Substitutions in a minibinder against a bacterial nucleotidyl transferase domain

The target was a bacterial protein containing a polymerase nucleotidyl transferase domain, and the chain used may be just one domain of it. Target sequence: MAPSVKNKESILNALAEKKQELRRYGVKEIGLFGSYARGDSHRDSDVDLLVDIEKEHKTLRNFLALNYYLEDLLGTKVDLITKQSLSPYIGPHILDTVAYASLGN

The binder was a 73-residue miniprotein. Starting sequence: DEEELVDEFTYETDKGRKYKIYIYQEGNIVKVEVSDENDNLLLLLKVPADPKYGRIIKKIAEKALDFLLEEEQ

Computed backbone of the complex, before any changes:
Amino acid sequence: MAPSVKNKESILNALAEKKQELRRYGVKEIGLFGSYARGDSHRDSDVDLLVDIEKEHKTLRNFLALNYYLEDLLGTKVDLITKQSLSPYIGPHILDTVAYASLGN
Amino acid sequence: DEEELVDEFTYETDKGRKYKIYIYQEGNIVKVEVSDENDNLLLLLKVPADPKYGRIIKKIAEKALDFLLEEEQ
């Protein structure tokens, strides 16, 4: 058995470990929000991720490929939203709670 | 005044044809428009809005991709 331990810290570390792959998808920033960021997740919770994708990579194929990649990496469903898609109603709440992975230099 | 652009994507075929995917929210409805580069509307989808926008966006993106792959043939 090799279950992935899913919590805020392990998710952020997994993302940071894959920084080169994420940059190939055009990811400038990626952060965790929702139940995993708050610490009230359960085993079947979706992982909520906020991503900022370079304009040149903002294509339908790339977004889907990234979503599938993240689901495979984390072993669960991923609710992937872009910074562009933040609305006045949900944006402030998400930005207030988001925890960004360190993608470094 | 009721319709807000939420997100947008592009799509380019192997032959270089280009398409635009615009996602709007109007109240509790999400509308997705797929257009060619001349702004001719090719596909319109309407789905209920959901706090899990990523699931909705992923599902819509998958349907838009399926449509565009069929148009390519």
């Amino acid at each position: 058995m090799a279950p992935s331990v899913k919590n805020k810290e392990s998710i952020l570390n997994a993302l940071a470990e894959k920084k080169q792959e994420l940059r190939r998808y055009g990811v400038k920033e990626i952060g965790l929000f929702g139940s995993y960021a708050r610490g009230d997740s359960h085993r079947d919770s979706d992982v909520d991720l906020l991503v900022d994708i370079e304009k040149e990579h903002k294509t339908l194929r790339n977004f889907l490929a990234l979503n599938y990649y993240l689901e495979d990496l984390l072993g669960t469903k991923v609710d992937l939203i872009t910074k562009q898609s933040l609305s006045p109603y949900i944006g402030p709440h998400i930005l207030d709670t988001v925890a960004y992975a360190s993608l470094g230099n | 005044d009721e319709e807000e652009l939420v997100d947008e994507f592009t799509y380019e075929t192997d032959k270089g044809r280009k398409y635009k995917i615009y996602i709007y929210q109007e109240g509790n409805i999400v509308k997705v428009e797929v257009s060619d580069e001349n702004d001719n509307l090719l596909l319109l989808l309407k789905v209920p809005a959901d706090p899990k926008y990523g699931r909705i966006i992923k599902k819509i993106a998958e349907k838009a991709l399926d449509f565009l792959l069929e148009e390519e043939q």

The site on the target combined a helical face (L60, R61, F63, L64, N67, Y68, E71), the adjoining loop at K58 and T59, the acidic residues D46, D48 and D79, and the stretch from L80 to S87. All structures and outcomes here were computed, with none measured experimentally.

At the start, the binder's first strand ran past target S85, K58 and L60, while its helix stretched from target D79 across the helical face. Each design was made from the best one so far, the incumbent, and compared with it.

Design 1 carried T13S and Y53F and came out ahead in the prediction. On the binder's helix, Y53 had rested against target I90, whereas F53, lacking the hydroxyl, lay against target S85. Binder A64 also gained contact with target L60. Strand position 13 made no consistent contact in either form, so Y53F seemed the likelier contributor, though neither was tested alone. Both were carried forward.

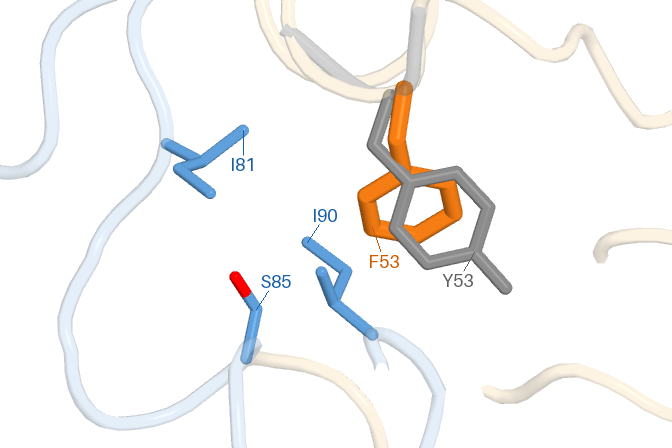
Y53F beside target I81, S85 and I90, with the old side chain gray, the new one orange and target residues blue. Here and below, any dashes link polar atoms that lie close in one sampled model; the text counts only contacts that most of the models share.

Design 2 combined F9Y, Q25R and K52R, and predicted affinity decreased sharply. No reliable binding pose emerged. In the incumbent, binder F9 had nestled among target K58, T59, L60 and F63, Q25 had touched target Y89, and loop residue K52 had formed a salt bridge with target D48. Burying a hydroxyl at position 9 may have been costly, but the other substitutions could have contributed.

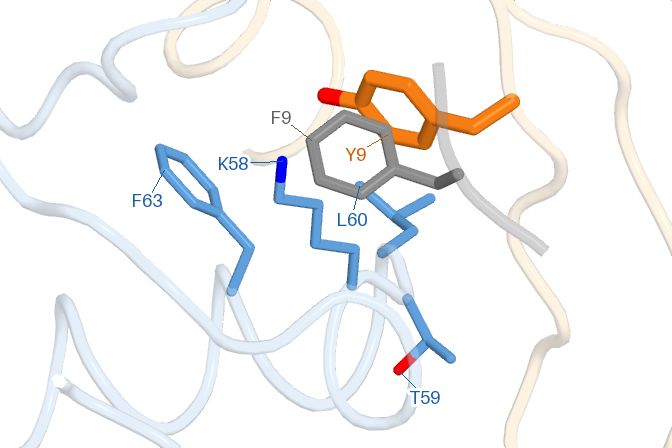
F9Y with target K58, T59, L60 and F63.

Design 3, with L5D, V6L and L68G, was predicted to be severely damaging, and the binder could not be placed with confidence. Binder V6 had leaned on target S85, while L5 and L68 had only grazed target Q84 and L60, respectively. Aspartate suits strands poorly and glycine loosens helices, so the harm may have been to the binder's own fold.

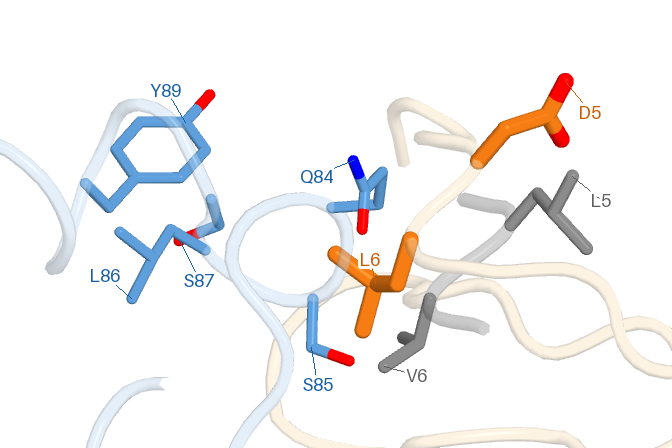
V6L and L5D near target Q84, S85, L86, S87 and Y89.

E3L and F9V made up design 4, which fell far behind in the prediction and gave no trustworthy pose. Binder E3, in a loop, had no lasting contact to lose. That pointed tentatively to strand position 9, where valine was probably too short to span the space between the target's K58 loop and F63.

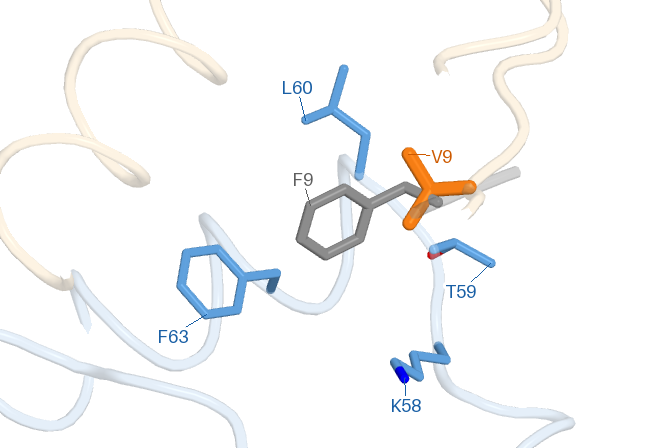
F9V with target K58, T59, L60 and F63.

Design 5 introduced E8F and Q25E and was expected to reduce affinity. Binder position 8 kept its backbone hydrogen bond to target K58, but phenylalanine could not replace the glutamate's hydrogen bond to target Q84. On the binder's second strand, position 25 left target Y89 and only brushed S87. An added bond from binder T10 to the target K58 backbone apparently did not compensate.

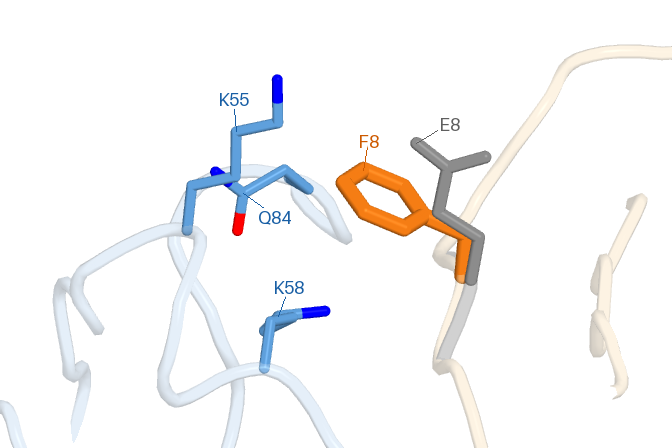
E8F near target K55, K58 and Q84.

In design 6, V6I, Q25F and K58P were predicted to destabilize the complex greatly, leaving its arrangement uncertain. The binder's own K58 had lain against target N67 and Y68 and paired with E71. Proline removed that charge and probably disrupted the helix, although the changes at binder V6 and Q25, formerly against target S85 and Y89, may also have mattered.

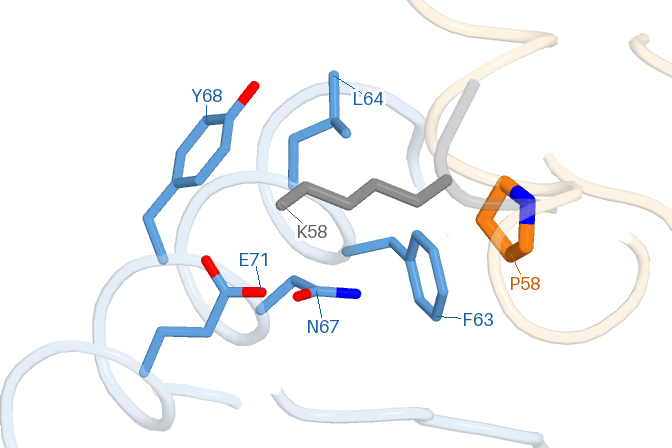
Binder K58P, laid onto the incumbent's pose, with target F63, L64, N67, Y68 and E71.

Design 7 paired E2P with R55H and was predicted to be tolerated, roughly level with the incumbent, which stayed. On the binder's helix, histidine exchanged the arginine's salt bridge with target D46 for a hydrogen bond, kept the backbone bond to target D79 and rested against that residue too. Those contacts seemed an adequate replacement. Binder position 2 remained without a stable contact.

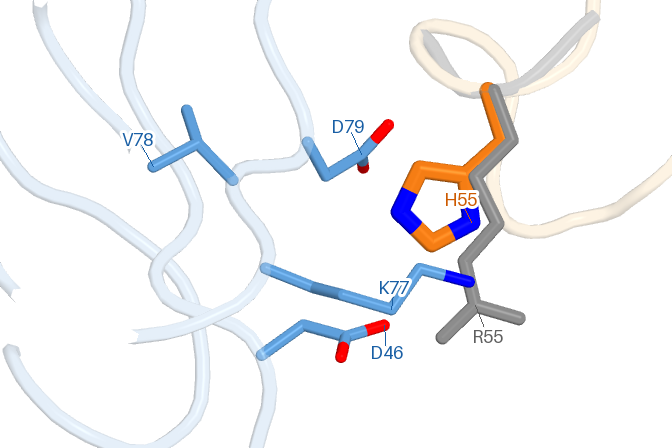
R55H with target D46, K77, V78 and D79.

With D7G and R55F, design 8 came out behind in the prediction. Glycine gave up binder D7's salt bridge to target K58, hydrogen bond to T82 and packing against S85. Binder F55 lay across target D46, K77, V78 and D79, keeping the backbone bond but losing the charge pair. Along the binder's strand, V6 gained a backbone bond to target S85, while E8 lost its bond to target K58 and F9 its packing there. The lost polar contacts plausibly explained the decline.

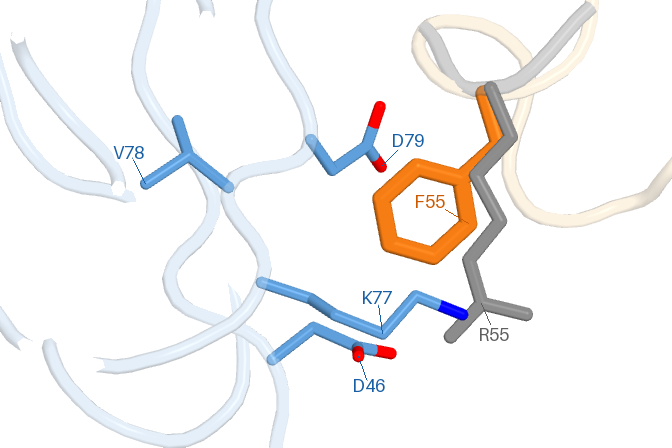
R55F with target D46, K77, V78 and D79.

Design 9 contained V6S, E8L and L65W, and predicted affinity decreased steeply. Binder S6 only skimmed target Q84 and S85, and L8 lacked the hydrogen bond to Q84. On the helix, W65 reached target L60 and R61 as well as L64, but binder Y11 and A64 lost their packing against R61 and L60, respectively. The bulky tryptophan may have gained its contacts at its neighbors' expense.

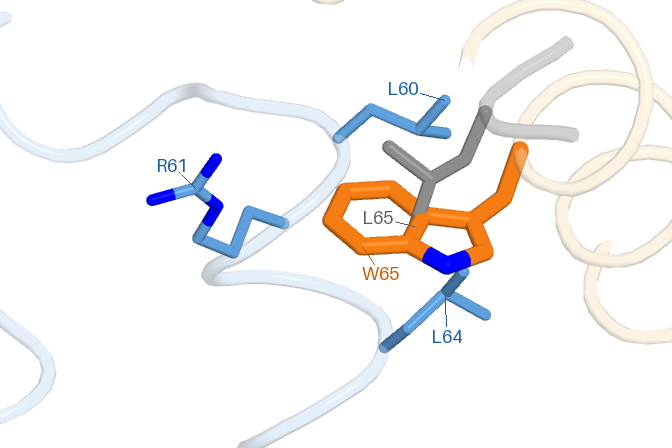
L65W with target L60, R61 and L64.

F9V and L65I, in design 10, were expected to reduce affinity greatly. There was no dependable pose to inspect. Binder L65 had touched target L64, and beta-branched isoleucine is less comfortable in a helix. Still, F9V was shared with design 4, which strengthened the suspicion that the ring was needed.

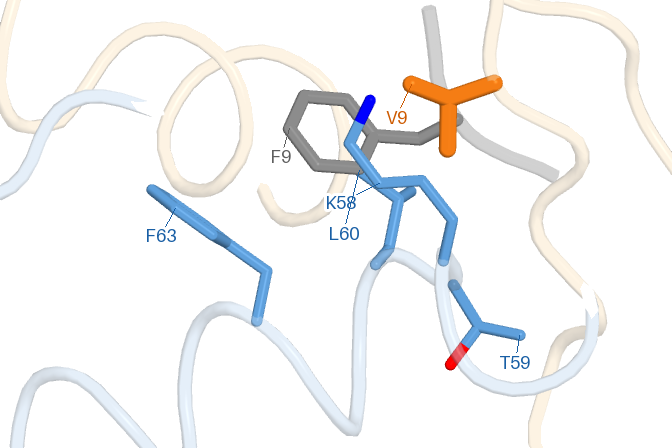
F9V, laid onto the incumbent's pose, with target K58, T59, L60 and F63.

Design 11 brought together E2P, E4Y and F53K, and predicted affinity increased. Early in the binder's strand, Y4 rested on target S87, where E4 had touched Y89. Binder K53 replaced the phenylalanine's packing against target S85 with a hydrogen bond to its backbone, a natural role for a long, flexible donor. P2 made no persistent contact, so positions 4 and 53 were the likelier sources, though their shares could not be separated. This became the incumbent, with all three substitutions retained.

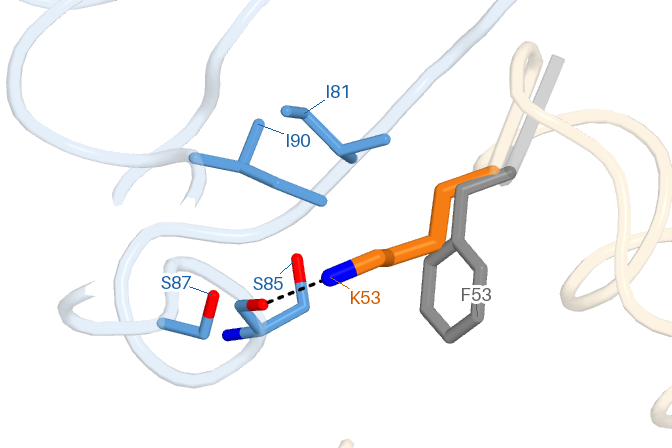
F53K near target I81, S85, S87 and I90.

Design 12, carrying Y4N and F9L, came out far behind in the prediction. Binder N4 no longer held target S87, and L9 still met target K58, T59 and L60 but missed F63. Binder E8 also lost its bonds to target K58 and Q84, and I21 its contact with target L60, although T10 gained a bond to the target K58 backbone. Hydrophobicity alone seemed insufficient at position 9, with the caveat that Y4 went at the same time.

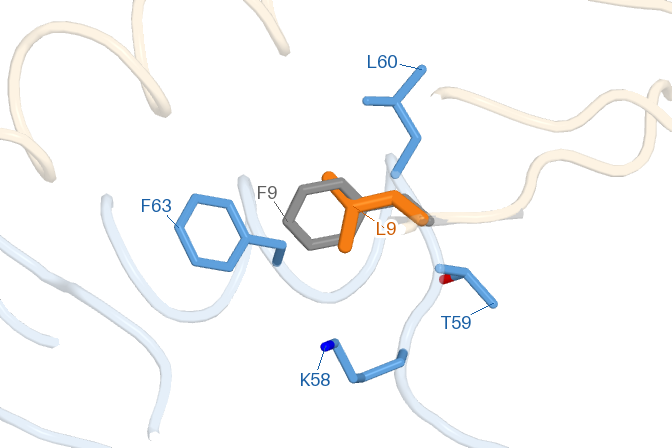
F9L with target K58, T59, L60 and F63.

R55K and A64Y gave design 13, predicted to be highly damaging. Despite keeping the positive charge, binder K55 merely touched target D79, without the backbone bond to it or the salt bridge to D46. Binder Y64 found no regular partner where alanine had grazed target L60, and E8 lost its bond to target Q84. Lysine's shorter reach or tyrosine's bulk may have unsettled the helix.

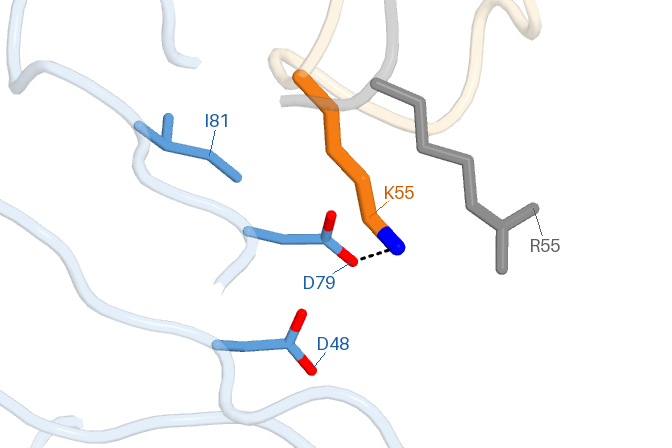
R55K, with the old binder laid onto the new pose, near target D48, D79 and I81.

Design 14 combined F9Y, T10P and K53A and was predicted to destabilize the complex severely. No credible pose was found. Binder T10 had made backbone hydrogen bonds with the backbones of target K58 and L60, and proline lacks the amide hydrogen such pairing uses. Alanine also removed the side chain that had bonded to target S85, and position 9 again carried a hydroxyl, so any of the three could have been responsible.

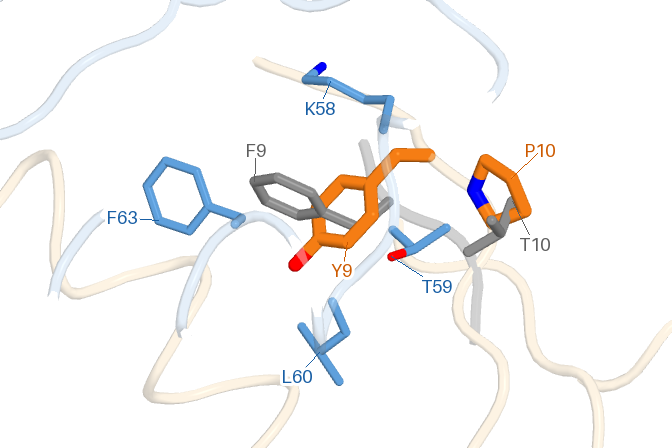
F9Y and T10P, laid onto the incumbent's pose, with target K58, T59, L60 and F63.

For design 15, with D1M, F9Y and R55F, predicted affinity decreased by a wide margin. The binder shifted, leaving Y9 and F55 without consistent contacts and pulling D7 off target T82 and S85. Binder position 1 had no regular contact before or after. Every design containing F9Y had fared very poorly, suggesting that the hydroxyl fit badly, although it was never tested alone.

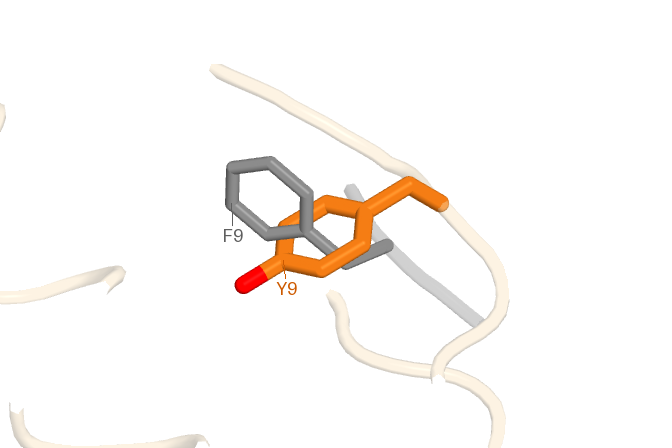
F9Y, with the old binder laid onto the new pose and no target residue close enough to draw.

Design 16 applied D7G and R55F to the newer incumbent, and predicted affinity was essentially unchanged, so neither was kept. The salt bridges to target K58 and D46 went again, as did binder K52's to target D48, but F55 now lay against target S85. Binder Y4 gained contact with target P88, I57 with target I81, and E8's backbone bond moved from target K58 to Q84. These gains may have offset the losses, which would explain why the same pair cost more in design 8.

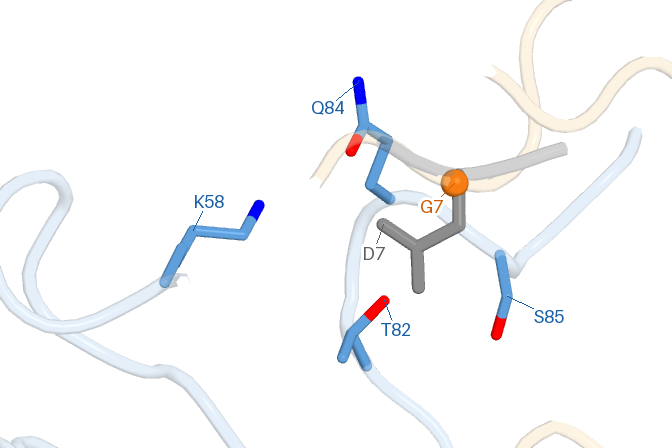
D7G with target K58, T82, Q84 and S85.

The best overall was design 11, which differed from the start by E2P, E4Y, T13S and Y53K. It came out far ahead of the start in the prediction, with a confidently modelled interface. Final sequence: DPEYLVDEFTYESDKGRKYKIYIYQEGNIVKVEVSDENDNLLLLLKVPADPKKGRIIKKIAEKALDFLLEEEQ

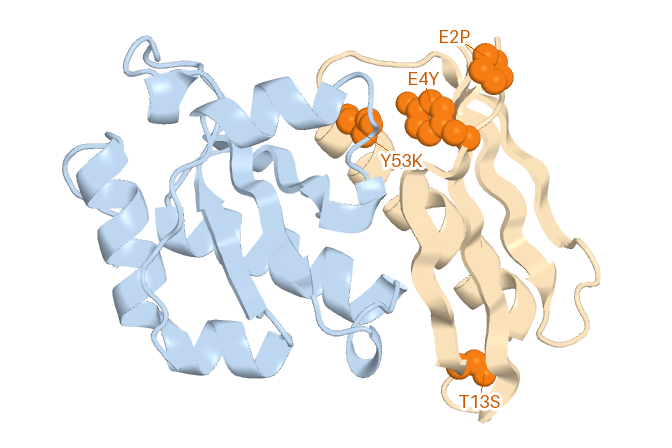
The final complex, with the target pale blue, the binder pale orange and side chains that differ from the start as orange spheres.

The predictions favored a binder strand held by backbone hydrogen bonds, from V6 to target S85 and from E8 and T10 to target K58, with T10 also reaching L60. Phenylalanine at position 9 appeared central, since every design with tyrosine, valine or leucine there fell far behind, always alongside other substitutions. Binder Y11, I21, I57, A61 and L65 completed the nonpolar cover over target L60, F63 and L64.

Around that patch, the favored design used complementary polar groups. Binder D7 and D14 paired with target K58 and R61, binder E8 and E62 bonded to target Q84 and Y68, and binder K52, R55 and K58 met target D48, D46 and E71. Positions 7 and 55 showed some latitude, depending on background. Near target S85 and S87, the predictions preferred a tyrosine at binder position 4 together with a lysine at 53. They disfavored designs that replaced F9 or V6, made E8 nonpolar, put proline at 10 or 58, or placed large aromatics at helix positions 64 and 65.